# Fitting a minibinder to a peptidase A2 domain protein

How does a small protein grip a surface that is both oily and charged? At this site, nonpolar side chains lie among arginines, a lysine, a glutamate and exposed strand backbone. A binder has to cover the oily patches without stranding polar groups that would otherwise be in water.

The target is a peptidase A2 domain-containing protein from unclassified Candidatus Omnitrophota, and the sequence shown may be just one domain of it. The binder has 63 residues. Nothing here is measured in a lab: both the structures and the effects of mutations are computer predictions.

Target sequence: MPEEAILKFPYVREVVRDPISKEVGEACRPIIPVRLIHENISCRFLGLIDSGADECTFPGAIAEFLGHNLTRGKARVFTGIGGAVVSYLHQTDLEISGIRFRTNIYYSNEWNKMGFGLLGQAGFFTHFKVTLDHKNKEALLIRNR

Starting binder: MLDELIEFAKKLGNPEFLKLAEEAKKNNPDENIEIAIFKIMQKLSEKERIRVLKKYPEFFKNR

The two are predicted to dock like this:
Amino acid sequence: MPEEAILKFPYVREVVRDPISKEVGEACRPIIPVRLIHENISCRFLGLIDSGADECTFPGAIAEFLGHNLTRGKARVFTGIGGAVVSYLHQTDLEISGIRFRTNIYYSNEWNKMGFGLLGQAGFFTHFKVTLDHKNKEALLIRNR
Amino acid sequence: MLDELIEFAKKLGNPEFLKLAEEAKKNNPDENIEIAIFKIMQKLSEKERIRVLKKYPEFFKNR
Repeated sequence: MPEEAILKFPYVREVVRDPISKEVGEACRPIIPVRLIHENISCRFLGLIDSGADECTFPGAIAEFLGHNLTRGKARVFTGIGGAVVSYLHQTDLEISGIRFRTNIYYSNEWNKMGFGLLGQAGFFTHFKVTLDHKNKEALLIRNR
Repeated sequence: MLDELIEFAKKLGNPEFLKLAEEAKKNNPDENIEIAIFKIMQKLSEKERIRVLKKYPEFFKNR
């Protein structure tokens, strides 16, 4: 694939409910298809492009399926509104529209309830120039180098 | 595409998920299956979301 090809991903529409007003609305977010690969095992999943995330984070169940021994990875604590979450670092190949690269992914069983992972600064944005076109509901990715 | 969603839902063995999967196929039959599963998960309890995610990778293994 040409390294400067533009990859385009429409935003994903999801129905959301305001927890206070109970009104039902829609949110559009840059959630894109990804493939996670370790050795000879791969799994399709989704990633939310999140420039506010320091790292890529995916469910621990996926790590175990790919053959990572989850808790043997280097531990890191992430803190947020819901409290502290322990995650474990494992090198994993990410593949996005046929572009495959090895990167660091933090896995946590606290993410097993999520239908997507996070594509963060260190593990994802270092590999792509990213345009988030919120008006047109489209993410554009250009591979770095 | 969403024919595989119904197959996944039957293998999962959760009647609520199957009902939601049939509705998703009826309303948006061309949607990406990963996205359809994500949207259904948003309508489930945390316990059920974890159960879905634990079965998810095997269904998509090397696909």

All mutations are in the binder. Each mutant is built on and compared with the reference, meaning the best design so far.

## The charged contacts of helices 3 and 4

Q: What does Glu46Lys do?

A: It is predicted to weaken binding sharply. Glu46, in the binder's helix 4, forms a salt bridge with target Lys113, and the mutant has no reliable pose. The likely reason is that two positive charges now face each other. The starting design remains the reference.

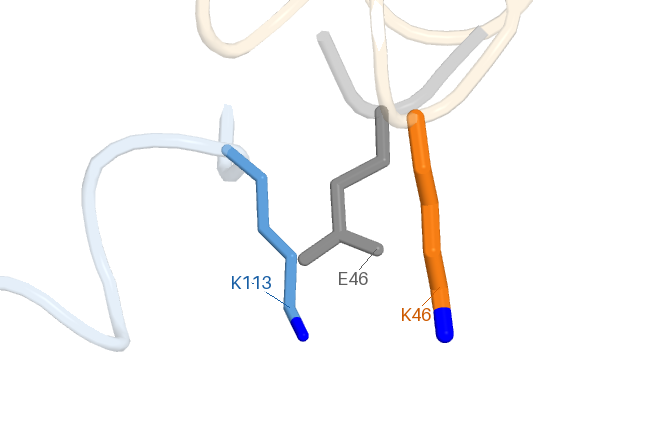
Glu46Lys laid onto the reference pose beside target Lys113, with the old side chain in gray, the new one in orange and target residues in blue. Only one of the repeated predictions is pictured each time, with dashes for its possible hydrogen bonds; some don't hold up in repeat predictions, and the text doesn't count them.

Q: How does Glu34Pro + Glu46Met fare?

A: The calculation strongly disfavors it. Glu34, in helix 3, lies against target Arg44 and Leu46 and forms a salt bridge with the arginine. The pair thus removes two salt-bridging acids, and proline also lacks the backbone NH of other residues. No dependable pose emerges, and the blame cannot be divided. Neither mutation is kept.

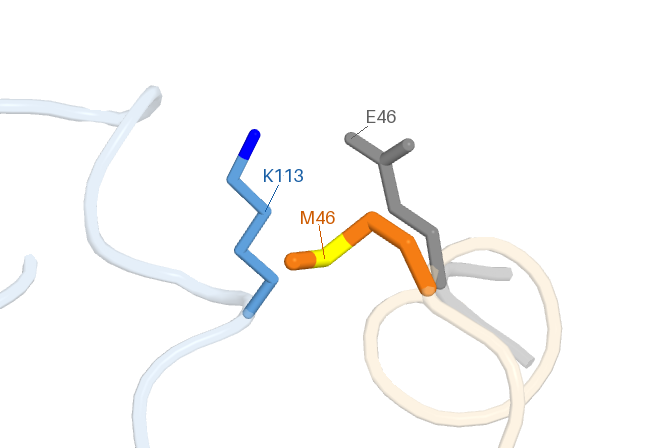
Glu46Met laid onto the reference pose, with target Lys113.

Q: What happens with Glu34Asp + Tyr56Gln?

A: It is expected to enhance affinity, and it becomes the reference. Asp34 is one carbon shorter but keeps the salt bridge to target Arg44 and the contact with target Leu46. In helix 4, Tyr56 rests on target Cys43 and Phe45 and hydrogen-bonds to the backbone of target Arg44, whereas Gln56 makes no lasting contact. Binder Asn62 also loses a backbone hydrogen bond with target Ser42. These contacts do not explain the gain, and neither mutation can be credited alone.

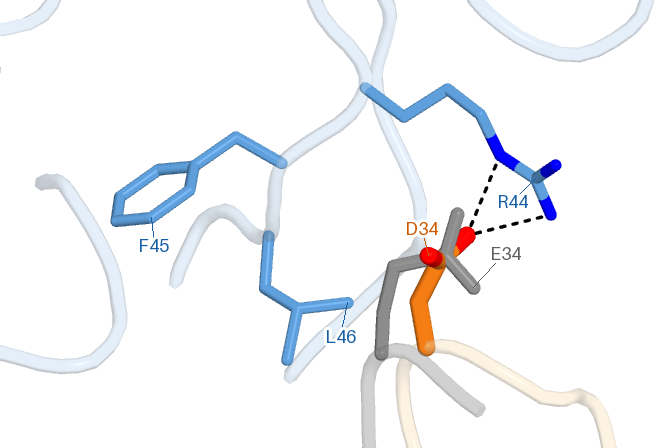
Glu34Asp with target Arg44, Phe45 and Leu46.

## The middle of helix 4

Q: What is the effect of Ile33Val + Leu53Lys?

A: The result is a large predicted loss. Position 33, in helix 3, only grazes target Arg44 with either side chain. Leu53 lies against target Lys113 in this reference, but Lys53 finds no steady partner. The binder shifts: its Glu46 loses the salt bridge to target Lys113, and its Pro57 leaves target Cys43 and Phe65. New contacts, including a salt bridge from binder Glu4 to target Arg44, do not compensate. Losing a nonpolar side chain at 53 is a plausible cause. The reference stands.

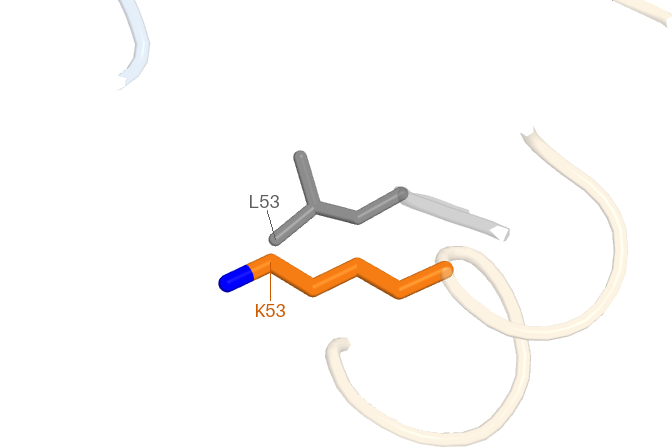
Leu53Lys with the earlier binder laid onto the mutant's pose, where no target residue is near enough to be drawn.

Q: What about Asn32Gln + Leu53Thr?

A: Affinity is expected to fall steeply. Asn32, in the loop before helix 3, only brushes target Pro33, while Leu53 is replaced by a smaller, more polar residue that suits helices less well. The model cannot place this mutant with confidence, and it is dropped. Both replacements of Leu53 fit a need for nonpolar bulk there, though neither is tested alone.

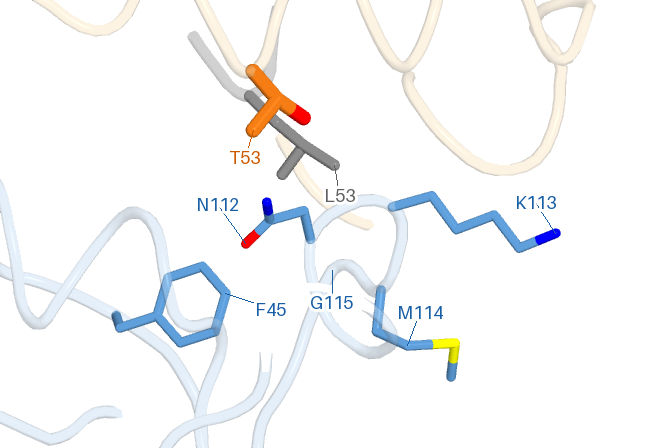
Leu53Thr laid onto the reference pose, with target Phe45, Asn112, Lys113, Met114 and Gly115.

## Helix 3 and the target strand at Arg13

Q: How does the calculation treat Lys39Phe + Gln42Lys?

A: It strongly disfavors the pair. Lys39, in helix 3, hydrogen-bonds to the backbone of target Arg13, which a phenylalanine side chain cannot do. Gln42, a turn further on, has only a glancing contact with target Glu14. Although a lysine there might seem a good partner for that acid, the mutant yields no trustworthy pose. The reference is unchanged.

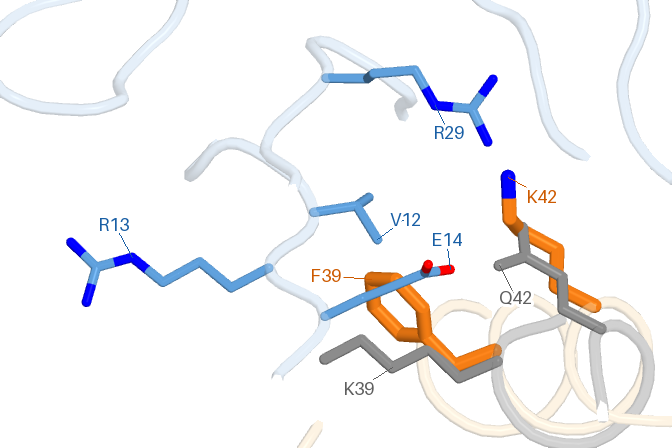
Lys39Phe + Gln42Lys laid onto the reference pose, with target Val12, Arg13, Glu14 and Arg29.

Q: What does Lys39Tyr + Lys61Trp do?

A: It is predicted to weaken binding greatly. One lysine supplies the hydrogen bond to target Arg13, and the other, in the binder's tail loop, leans on target Phe65. With rigid rings in place of both, no reliable pose is found. Tyrosine can donate a hydrogen bond, but it may not match the reach and flexibility of Lys39, and the tryptophan could equally be responsible. Both lysines stay.

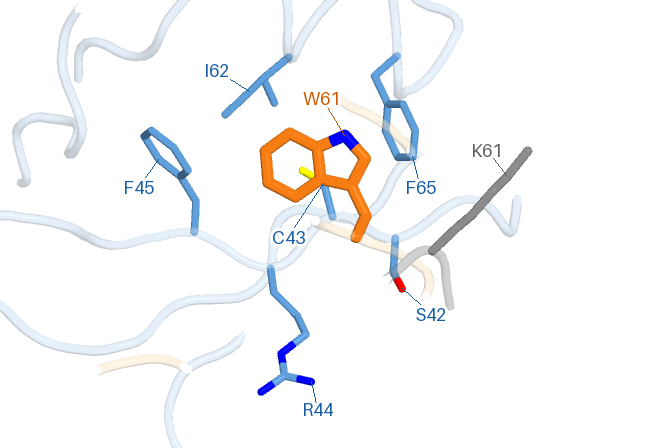
Lys61Trp laid onto the reference pose, with target Ser42, Cys43, Arg44, Phe45, Ile62 and Phe65.

## The binder's tail

Q: What comes of Lys61Phe + Arg63Tyr?

A: A large loss is predicted. Locally, Phe61 looks attractive: it extends the contact with target Phe65 to target Cys43, Ala61 and Ile62, and pairs its backbone with that of target Arg44. Tyr63 trades a backbone hydrogen bond to target Arg35 for contact with target Arg44. But the pose moves, and binder Asp34, Glu46 and Pro57 each lose a contact. The tail may be gaining its grip at the helices' expense. The mutant is set aside.

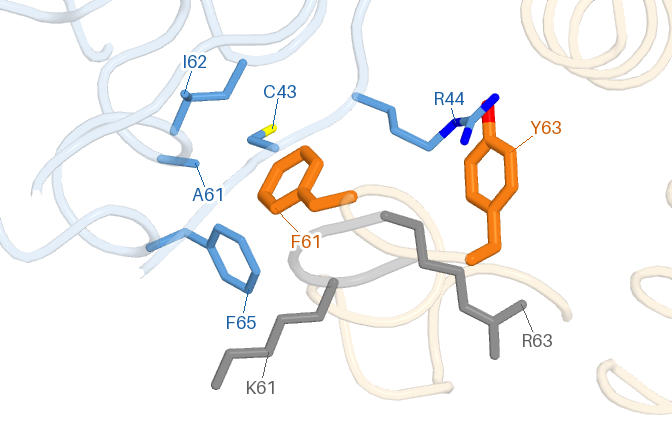
Lys61Phe + Arg63Tyr with the earlier binder laid onto the mutant's pose, showing target Cys43, Arg44, Ala61, Ile62 and Phe65.

Q: How does Asn62Trp fare?

A: It is expected to reduce affinity severely. In this reference, Asn62 only skims target Asn40, Ile41 and Ser42, yet this single mutation leaves no confident placement. Tryptophan may be too bulky for the tail to lie along that strand, so even a light contact can be sensitive. Asn62 is retained.

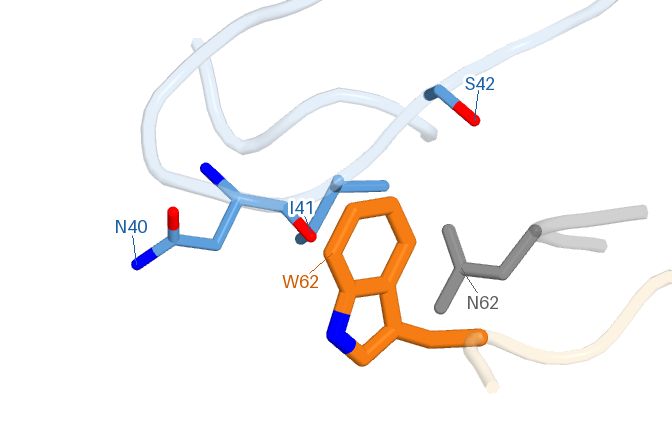
Asn62Trp laid onto the reference pose, with target Asn40, Ile41 and Ser42.

## The aromatic contact and the margins

Q: What is the effect of Phe38Tyr + Arg63Lys?

A: It is predicted to strengthen binding, and both mutations enter the reference. Phe38, in helix 3, sits against target Ile31, Leu46, Gly115 and Phe116. Tyr38 keeps these contacts, reaches target Val12 and Glu14, and hydrogen-bonds to target Glu14 and Arg29. Lys63 preserves the backbone hydrogen bond to target Arg35. A hydroxyl that meets polar groups beside an oily patch is the likelier source of the gain, although no mutant isolates it.

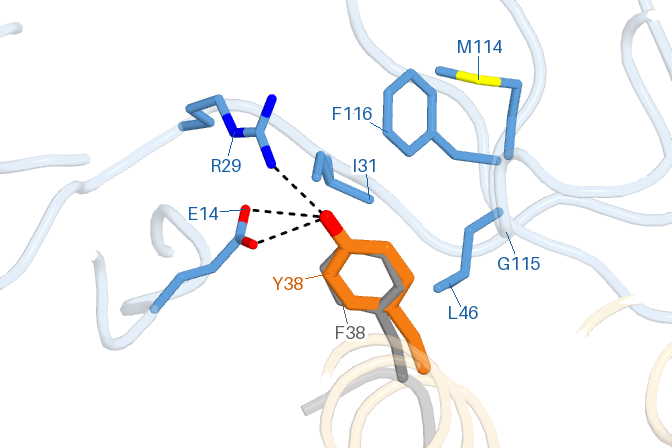
Phe38Tyr with target Glu14, Arg29, Ile31, Leu46, Met114, Gly115 and Phe116.

Q: What happens with Ile33Asp?

A: Predicted binding is essentially unchanged. Like isoleucine, Asp33 merely grazes target Arg44, so the added acid finds no salt bridge. Elsewhere, binder Glu4 pairs with that arginine and binder Asn62 gains hydrogen bonds to target Ser42, while binder Leu53 loses contact with target Ala61. The rearrangement brings no net benefit, and Ile33 stays.

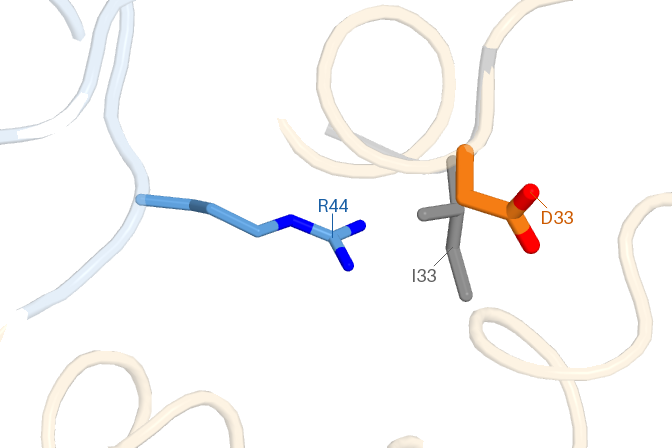
Ile33Asp with target Arg44.

Q: What about Glu46Tyr + Lys63Asn?

A: The calculation rates it about level with the reference, which is kept. By now Glu46 touches target Lys113 without a salt bridge, and Tyr46 does the same, suggesting that an acid is not essential here. Asn63 keeps the hydrogen bond to target Arg35, as expected for a bond made by the backbone, and adds contact with target Arg44. Binder Glu58 and Lys61 both slip off target Phe65.

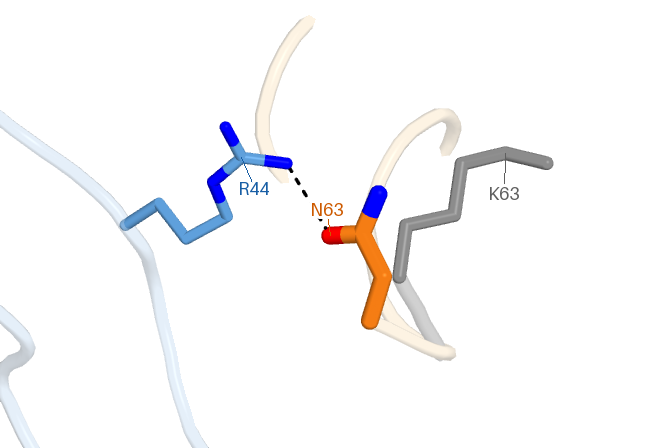
Lys63Asn with target Arg44.

## The end of helix 4 and its neighbors

Q: What does Pro57Leu do?

A: It brings a predicted gain and becomes the reference. Pro57, in helix 4, touches target Cys43 and Phe65, and Leu57 reaches target Ile62 as well. Binder Asn62 gains hydrogen bonds with the backbone of target Ser42, while binder Leu53 gives up target Ala61 and Ile62. The credit belongs to this one mutation. Leucine probably fills the nonpolar patch better, and its backbone NH may steady the helix.

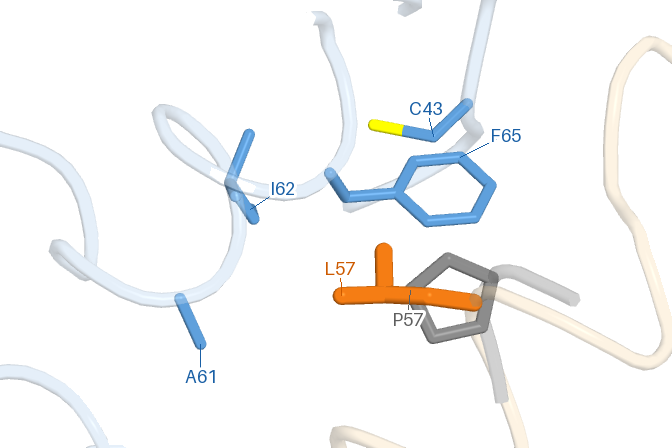
Pro57Leu with target Cys43, Ala61, Ile62 and Phe65.

Q: How does Glu46Met + Phe60Leu fare?

A: Binding is predicted to weaken substantially. Met46 still touches target Lys113. Phe60, at the end of helix 4, lies against target Arg44, but Leu60 hardly reaches it. Aromatic faces often sit well against arginine, so losing the ring may be the cause. However, Met46 appears in an earlier disfavored pair too and cannot be cleared. Neither mutation is adopted.

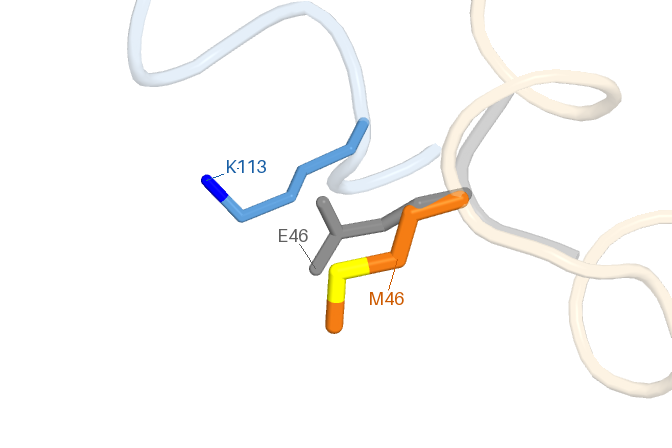
Glu46Met with target Lys113.

Q: What comes of Ile33Met + Lys61Tyr?

A: It is disfavored by the calculation. Met33 loses the faint contact with target Arg44. Tyr61 keeps target Phe65 and adds target Ile41, but binder Glu58 comes away from that phenylalanine. These small changes do not clearly explain the result. Still, every mutant with an aromatic residue at 61 shows a predicted loss, always alongside a second mutation. The reference holds.

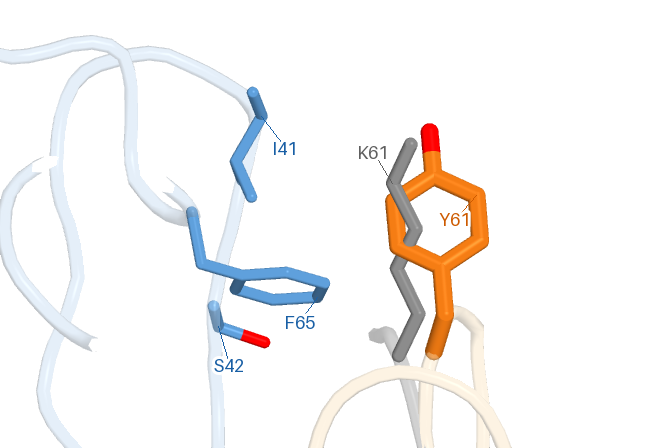
Lys61Tyr with target Ile41, Ser42 and Phe65.

Q: What is the effect of Asp34Leu + Arg49Leu?

A: It is expected to reduce affinity. Leu34 keeps contact with target Arg44 and Leu46 and adds target Phe45, but cannot form the salt bridge. Leu49, in helix 4, touches target Lys113 as Arg49 does. Binder Glu46 regains its salt bridge and binder Asn62 bonds to the backbone of target Asn40, while binder Ile35 leaves target Leu46. Depriving target Arg44 of its acid is a reasonable explanation, though not an isolated one. The mutant is not carried forward.

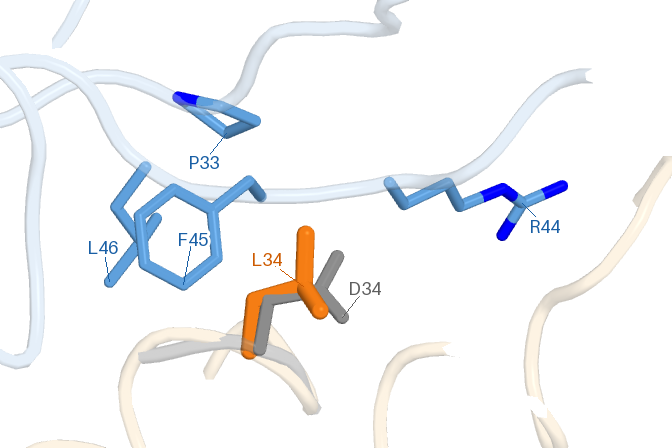
Asp34Leu with target Pro33, Arg44, Phe45 and Leu46.

## What this target wants

The best design carries Glu34Asp + Phe38Tyr + Tyr56Gln + Pro57Leu + Arg63Lys. The calculation favors it by a wide margin over the start and models its interface confidently.

Final binder: MLDELIEFAKKLGNPEFLKLAEEAKKNNPDENIDIAIYKIMQKLSEKERIRVLKKQLEFFKNK

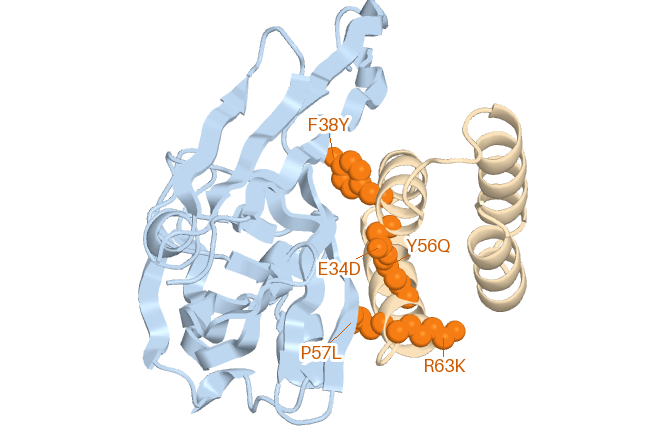
The whole final complex, with the target in pale blue, the binder in pale orange and the side chains that differ from the start as orange spheres.

On the binder's helix 3, the predictions favor an acid at 34 facing target Arg44, and a tyrosine at 38 whose ring covers the nonpolar patch while its hydroxyl meets target Glu14 and Arg29. Lys39 bonds to the backbone of target Arg13. Ile35 lies on target Val12 and Leu46, though it is never varied.

On helix 4, they favor nonpolar side chains: Leu53 against target Phe45, Pro59 and Asn112, Leu57 against target Cys43, Ile62 and Phe65, and Phe60 against target Arg44. In the tail, Asn62 pairs with target Ser42, and position 63 reaches target Arg35 through its backbone, leaving some freedom in the side chain.

The clearest things to avoid, according to the calculation, are lysine at binder position 46 and tryptophan at 62. Paired mutations also caution against losing the acid at 34, polar residues at 53, and aromatic rings at 39 or 61. Extra local contacts are not enough to predict a gain, especially when they come with a shift in the binder's pose.